User: How can a small protein grip a site that mixes exposed strand backbone, aromatic rings and charged side chains? The target is a nickel uptake substrate-specific transmembrane region domain protein from Gammaproteobacteria, possibly just one domain of it.

Target: MIAALLGVSVMAQAHEVWVATPAQLASNSILKADLAYGDYPYVEKIPEKRLAIFPPMEIINQDGEMQTLVQKGENYQYQSEKPLKDGSYWVTATYKPTFWSQNNEGWKMENLQGTPNAFYCEQTQMFGKAFSVVGKNH

Starting minibinder: MSEEYKYVLTFRYNPRGVDFSKQVSIERDRLEIGAEMNWQETTGSPYGTIYALVRSEDEARKLREKLVDKYGLEFVSLEELP

Model: It has to cover greasy surfaces while giving buried polar groups partners. Here, the binder's second strand pairs with target residues 125 to 129, its first helix covers the target's Trp90 and Phe131, and its other strands meet the target's Glu16, Tyr40 and Pro41. All structures and effects on binding here come from prediction, not laboratory measurement.

User: What do Arg28Glu, Glu36Lys and Leu81Val do to the binder?

Model: Predicted affinity falls sharply. Binder positions 28 and 36 lose only glancing contacts, while the shorter Val81 keeps the target's Pro41 but no longer reaches its Tyr42. Lost packing or the charge reversals could be responsible.

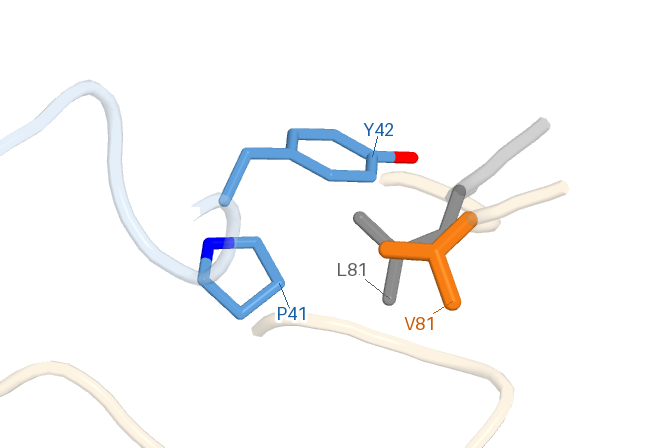
Leu81Val beside Pro41 and Tyr42, with the old side chain gray, the new one orange and target residues blue. Only one of the repeated predictions is pictured each time, with dashes for its possible hydrogen bonds; only those that persist from model to model count as bonds in the text.

User: And Val8His, in the first strand?

Model: The modelled interface deteriorates. Valine rests on the target's Tyr40 and Pro41, whereas histidine keeps only Tyr40. A polar ring probably fits this nonpolar patch less well.

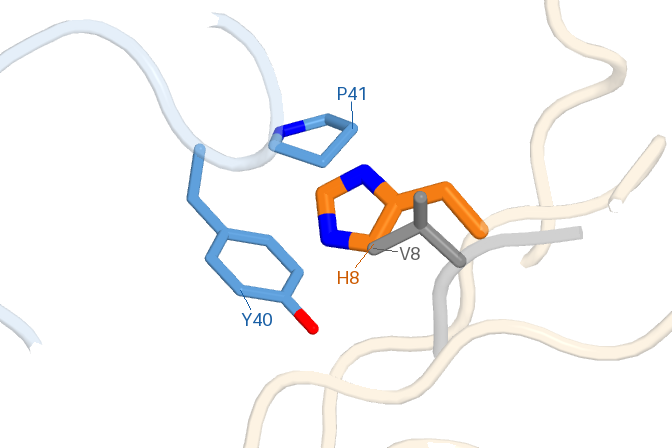
Val8His with the target's Tyr40 and Pro41.

User: How about Gln40Asn with Tyr51Asp?

Model: The predicted effect is negative. The binder's Asn40 adds a hydrogen bond to the target's Val17 backbone, but Asp51 replaces tyrosine's hydrogen bond to the target's Glu16 with a nearby like charge. Repulsion plausibly outweighs the gain.

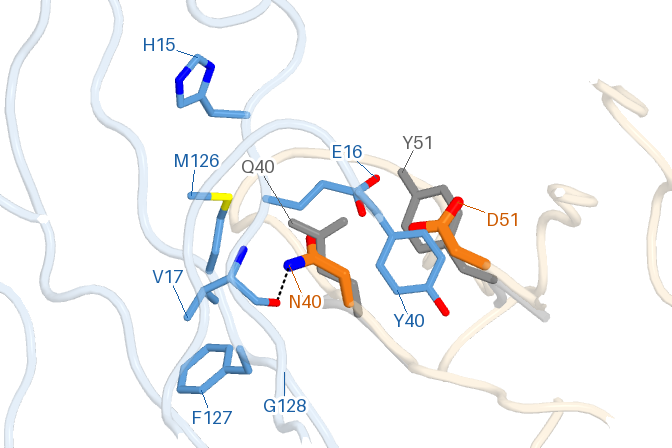
Gln40Asn and Tyr51Asp near the target's Glu16, Val17 and Tyr40.

User: What follows from Thr43Ser and Leu53Phe?

Model: This is a far poorer predicted binder, with no reliable placement on the target. In the running best, Thr43 hydrogen-bonds to the target's Gln125, and Leu53 lies against its Tyr40 and Pro41. Either substitution could be the cause.

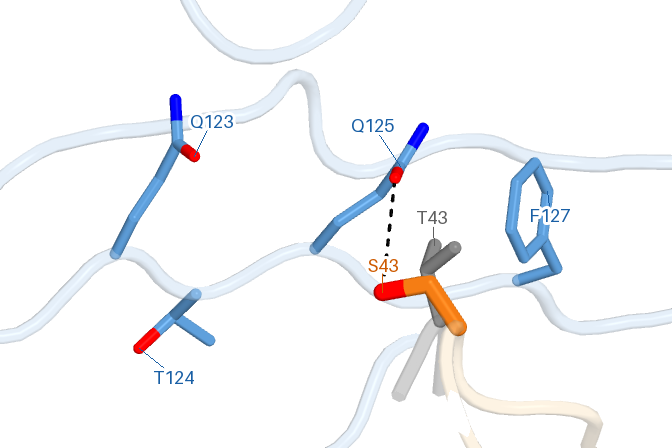
Thr43Ser near the target's Thr124, Gln125 and Phe127.

User: What about Asn38Leu, in the second strand?

Model: It is predicted to be strongly deleterious, and the docking becomes uncertain. Asparagine touches the target's Trp18 and Tyr40 and hydrogen-bonds to its Val19 backbone. Leucine is similar in size but cannot make that bond, which suggests the amide matters.

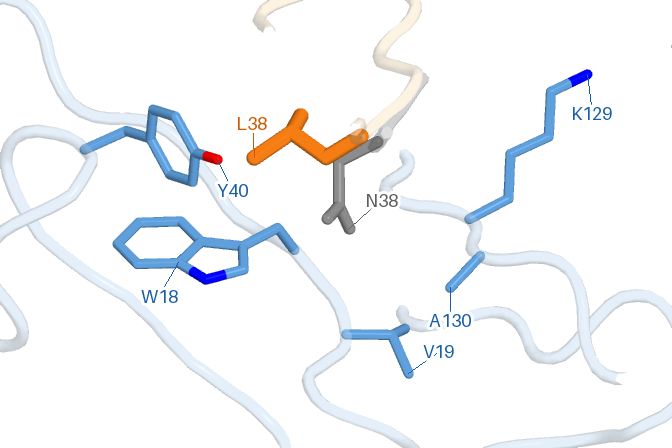
Asn38Leu among the target's Trp18, Val19 and Tyr40.

User: How do Phe20Glu and Glu36Arg fare?

Model: Predicted affinity rises greatly, making this the running best. Phenylalanine lies against the target's Gln62 and Trp90; glutamate keeps the Trp90 contact and adds a hydrogen bond, presumably to the indole NH. The binder's Arg36 only grazes the target's Pro22 and Ala23. The new bond is an attractive explanation, though neither substitution is tested alone.

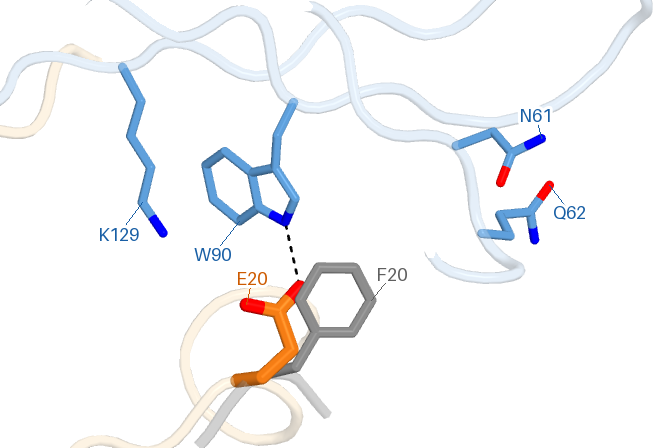
Phe20Glu with the target's Gln62, Trp90 and Lys129.

User: On that design, what do Glu27Asp, Arg30Tyr and Gln40Glu do?

Model: The modelled interface deteriorates badly, and the binder shifts. Its Asp27 gains a salt bridge to the target's Lys129 but leaves Phe131, and its Tyr30 loses arginine's hydrogen bond to the Phe131 backbone. Its Glu40 trades a bond to the target's Val17 for contact with Thr124. The binder's Asn38 and Trp39 also lose contacts, so the new interactions apparently cannot compensate.

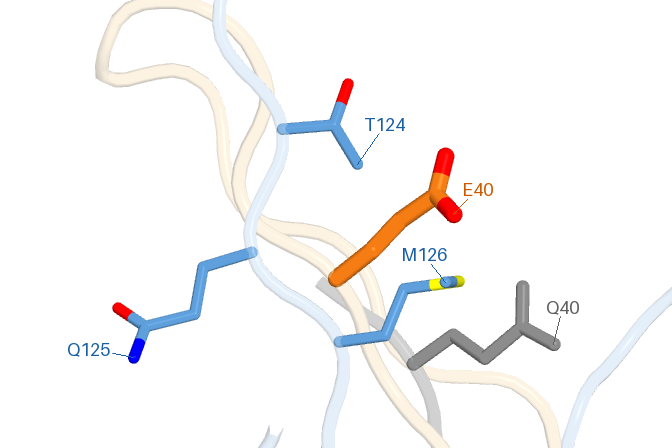
Gln40Glu near the target's Thr124, Gln125 and Met126, with the old binder laid onto the new pose.

User: And Glu20Tyr with Gln23Trp?

Model: The predicted effect is strongly negative. The binder's Tyr20 gives up the bond to the target's Trp90. Its Trp23 touches the target's Trp90 and Phe131 but lacks glutamine's bond to Lys129. The binder's Glu27 and Trp39 also lose Trp90, perhaps through crowding.

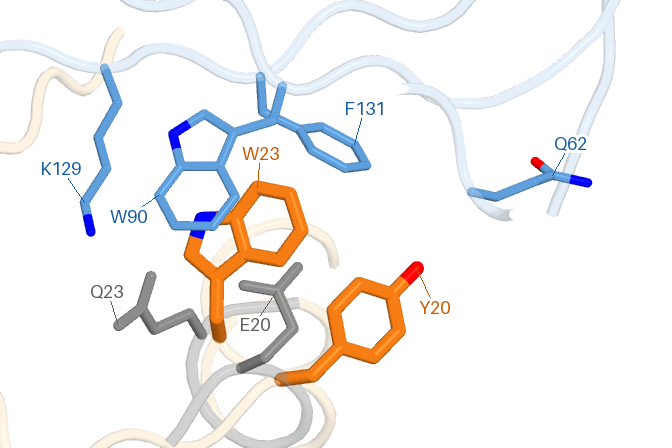
Gln23Trp and Glu20Tyr around the target's Gln62, Trp90, Lys129 and Phe131.

User: What does Leu31Met change?

Model: It is predicted to be neutral and is not kept. Methionine retains leucine's contact with the target's Phe131 and also reaches Val133, to no evident benefit.

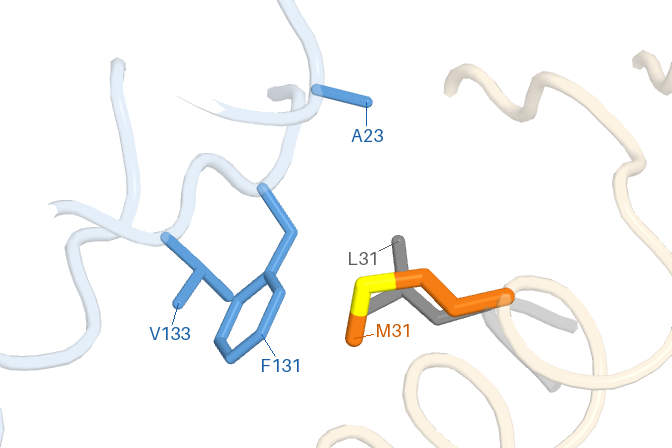
Leu31Met beside the target's Phe131 and Val133.

User: What about Thr42Asp, Glu59Gln and Lys62Arg?

Model: They give a better predicted binder, and all three carry forward. The binder's Asp42 settles against the target's Met126, which threonine only brushes. Binder positions 59 and 62 stay off the interface, and its Leu31 loses the target's Phe131. These contacts do not clearly explain the gain.

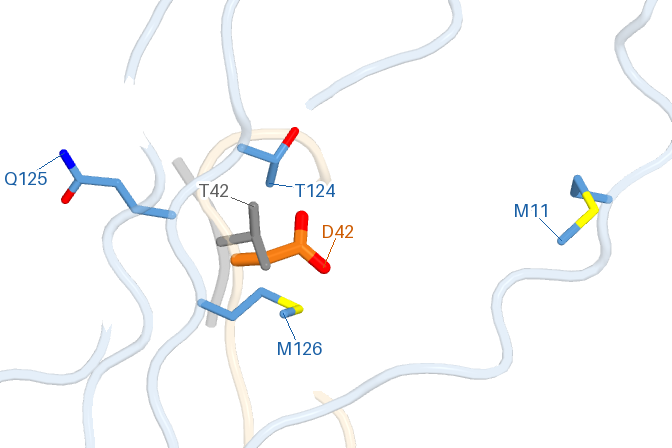
Thr42Asp near the target's Thr124, Gln125 and Met126.

User: How does that running best take Glu27Ile and Thr43Asp?

Model: Predicted affinity falls steeply, and no dependable pose emerges. The step alters both the residue lying across the target's Trp90 and Phe131 and the one bonded to its Gln125, so their effects cannot be separated.

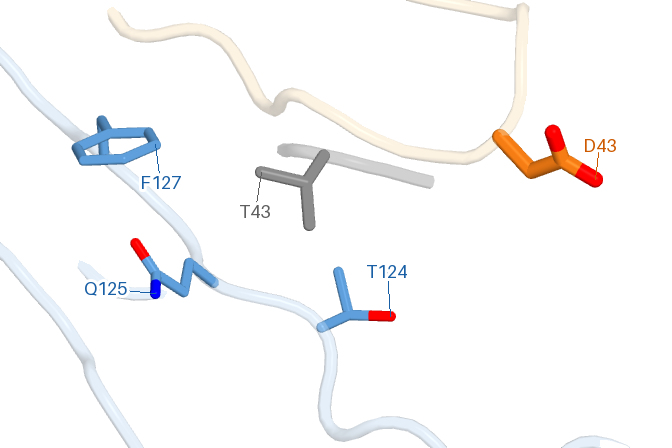
Thr43Asp near the target's Thr124, Gln125 and Phe127, with the variant laid onto the earlier design's pose.

User: And Gln23Met alone?

Model: It is predicted to be deleterious. Methionine touches the target's Trp90 and Lys129 but drops glutamine's hydrogen bond to the lysine. Tryptophan there also lacks this bond, so packing seems an inadequate replacement.

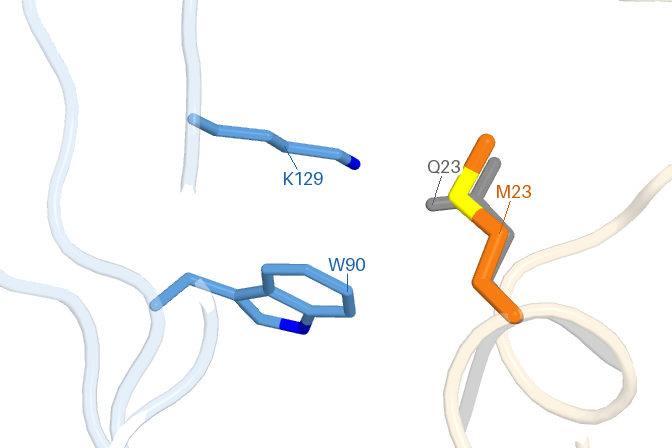
Gln23Met with the target's Trp90 and Lys129.

User: What happens with Thr43His?

Model: The result is a poorer predicted binder. Backbone pairing and packing with the target's Gln125 persist, but the bond from threonine's hydroxyl to the Gln125 backbone disappears, which may explain the decline.

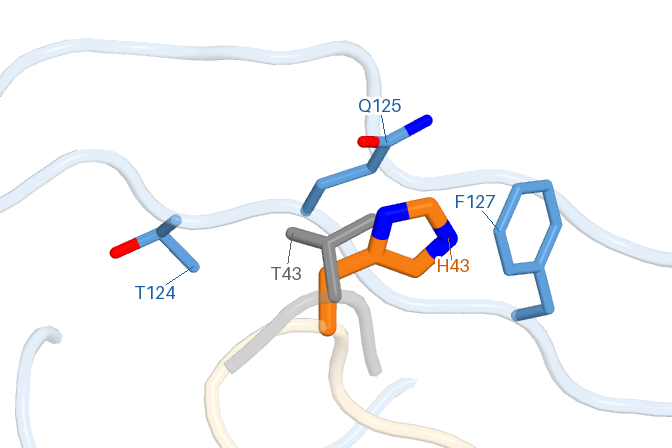
Thr43His beside the target's Thr124, Gln125 and Phe127.

User: How about Glu27Ile, Glu41Tyr and Tyr51Leu?

Model: The predicted effect is heavily negative, leaving the pose unresolved. Leucine cannot supply Tyr51's bond to the target's Glu16, and the binder's Glu41 normally pairs through its backbone with the target's Phe127. Both steps containing Glu27Ile lack a trustworthy pose, making it suspect without isolating it.

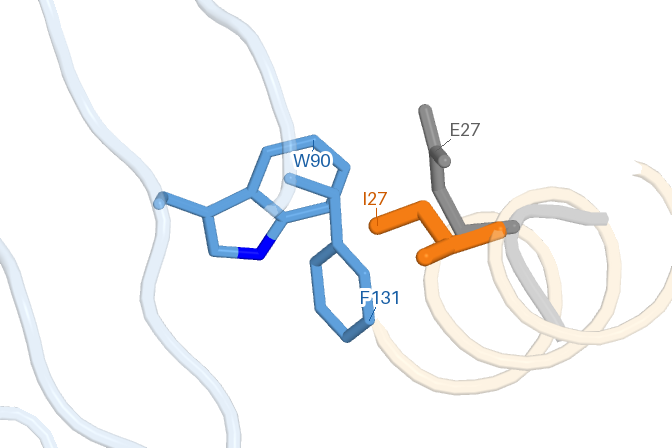
Glu27Ile by the target's Trp90 and Phe131, with the variant laid onto the earlier design's pose.

User: What do Val8Ala, Val24Thr and Thr43Ser do?

Model: Predicted affinity falls. The binder's Ala8 no longer reaches the target's Tyr40 and Pro41, while its Thr24 still touches Phe131 and its Ser43 keeps both bonds to Gln125. Lost packing at position 8 is the likeliest cause. Since serine keeps those bonds here, Leu53Phe becomes the stronger suspect in their earlier pairing.

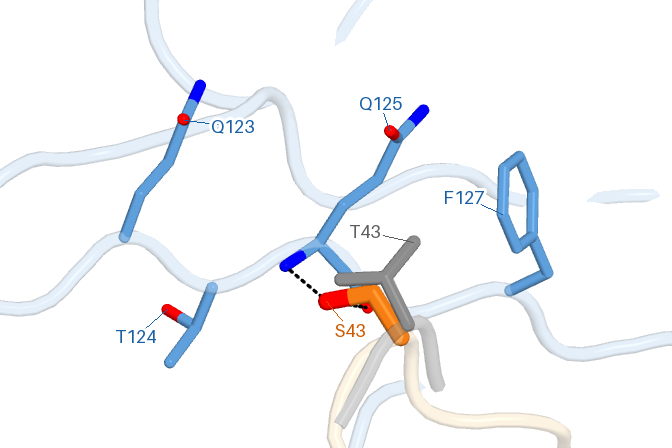
Thr43Ser with the target's Thr124, Gln125 and Phe127.

User: And Gln40Leu?

Model: The modelled interface improves, so this substitution is kept. Both side chains rest against the target's Glu16, so the contacts alone do not explain it. Leucine may bury more favorably against the nonpolar stem of that glutamate.

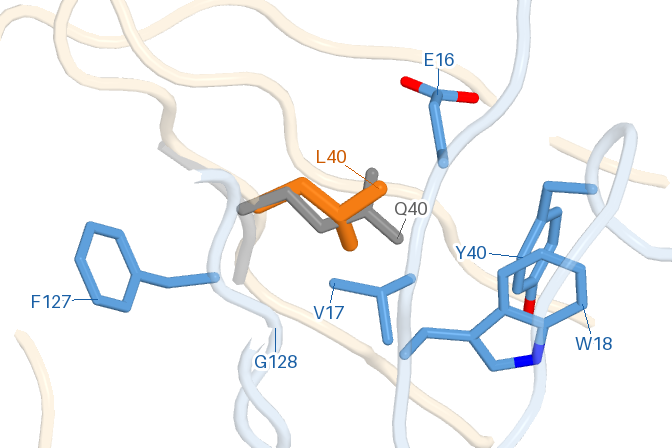
Gln40Leu among the target's Glu16, Val17, Trp18 and Tyr40.

User: Which design is best overall?

Model: The one combining Phe20Glu, Glu36Arg, Gln40Leu, Thr42Asp, Glu59Gln and Lys62Arg. It is a far better predicted binder than the start, with a confidently modelled interface.

Final sequence: MSEEYKYVLTFRYNPRGVDESKQVSIERDRLEIGARMNWLEDTGSPYGTIYALVRSEDQARRLREKLVDKYGLEFVSLEELP

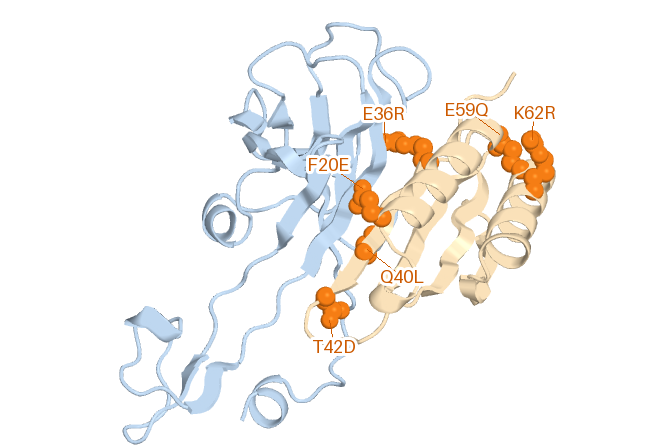
The final complex, with the target pale blue, the binder pale orange and side chains differing from the start as orange spheres.

User: So what does this target want from a binder?

Model: The predictions favor a strand whose positions 39, 41 and 43 pair with the target's Lys129, Phe127 and Gln125. They also favor well-placed polar side chains: the binder's Asn38 for the target's Val19 backbone, Gln23 for Lys129 and a small hydroxyl at 43 for Gln125. With less certainty, because they only change alongside others, they favor the binder's Glu20 and Glu27 by the target's Trp90, Arg30 by Phe131 and Tyr51 by Glu16.

Medium-sized nonpolar side chains appear to suit binder positions 8, 53 and 81, around the target's Tyr40 and Pro41, and leucine suits binder position 40. The predictions argue against trading the hydrogen bonds at binder positions 23, 38 and 43 for bulk or greasiness and, more tentatively, against placing acids near the target's Glu16 or crowding its Trp90 with large rings.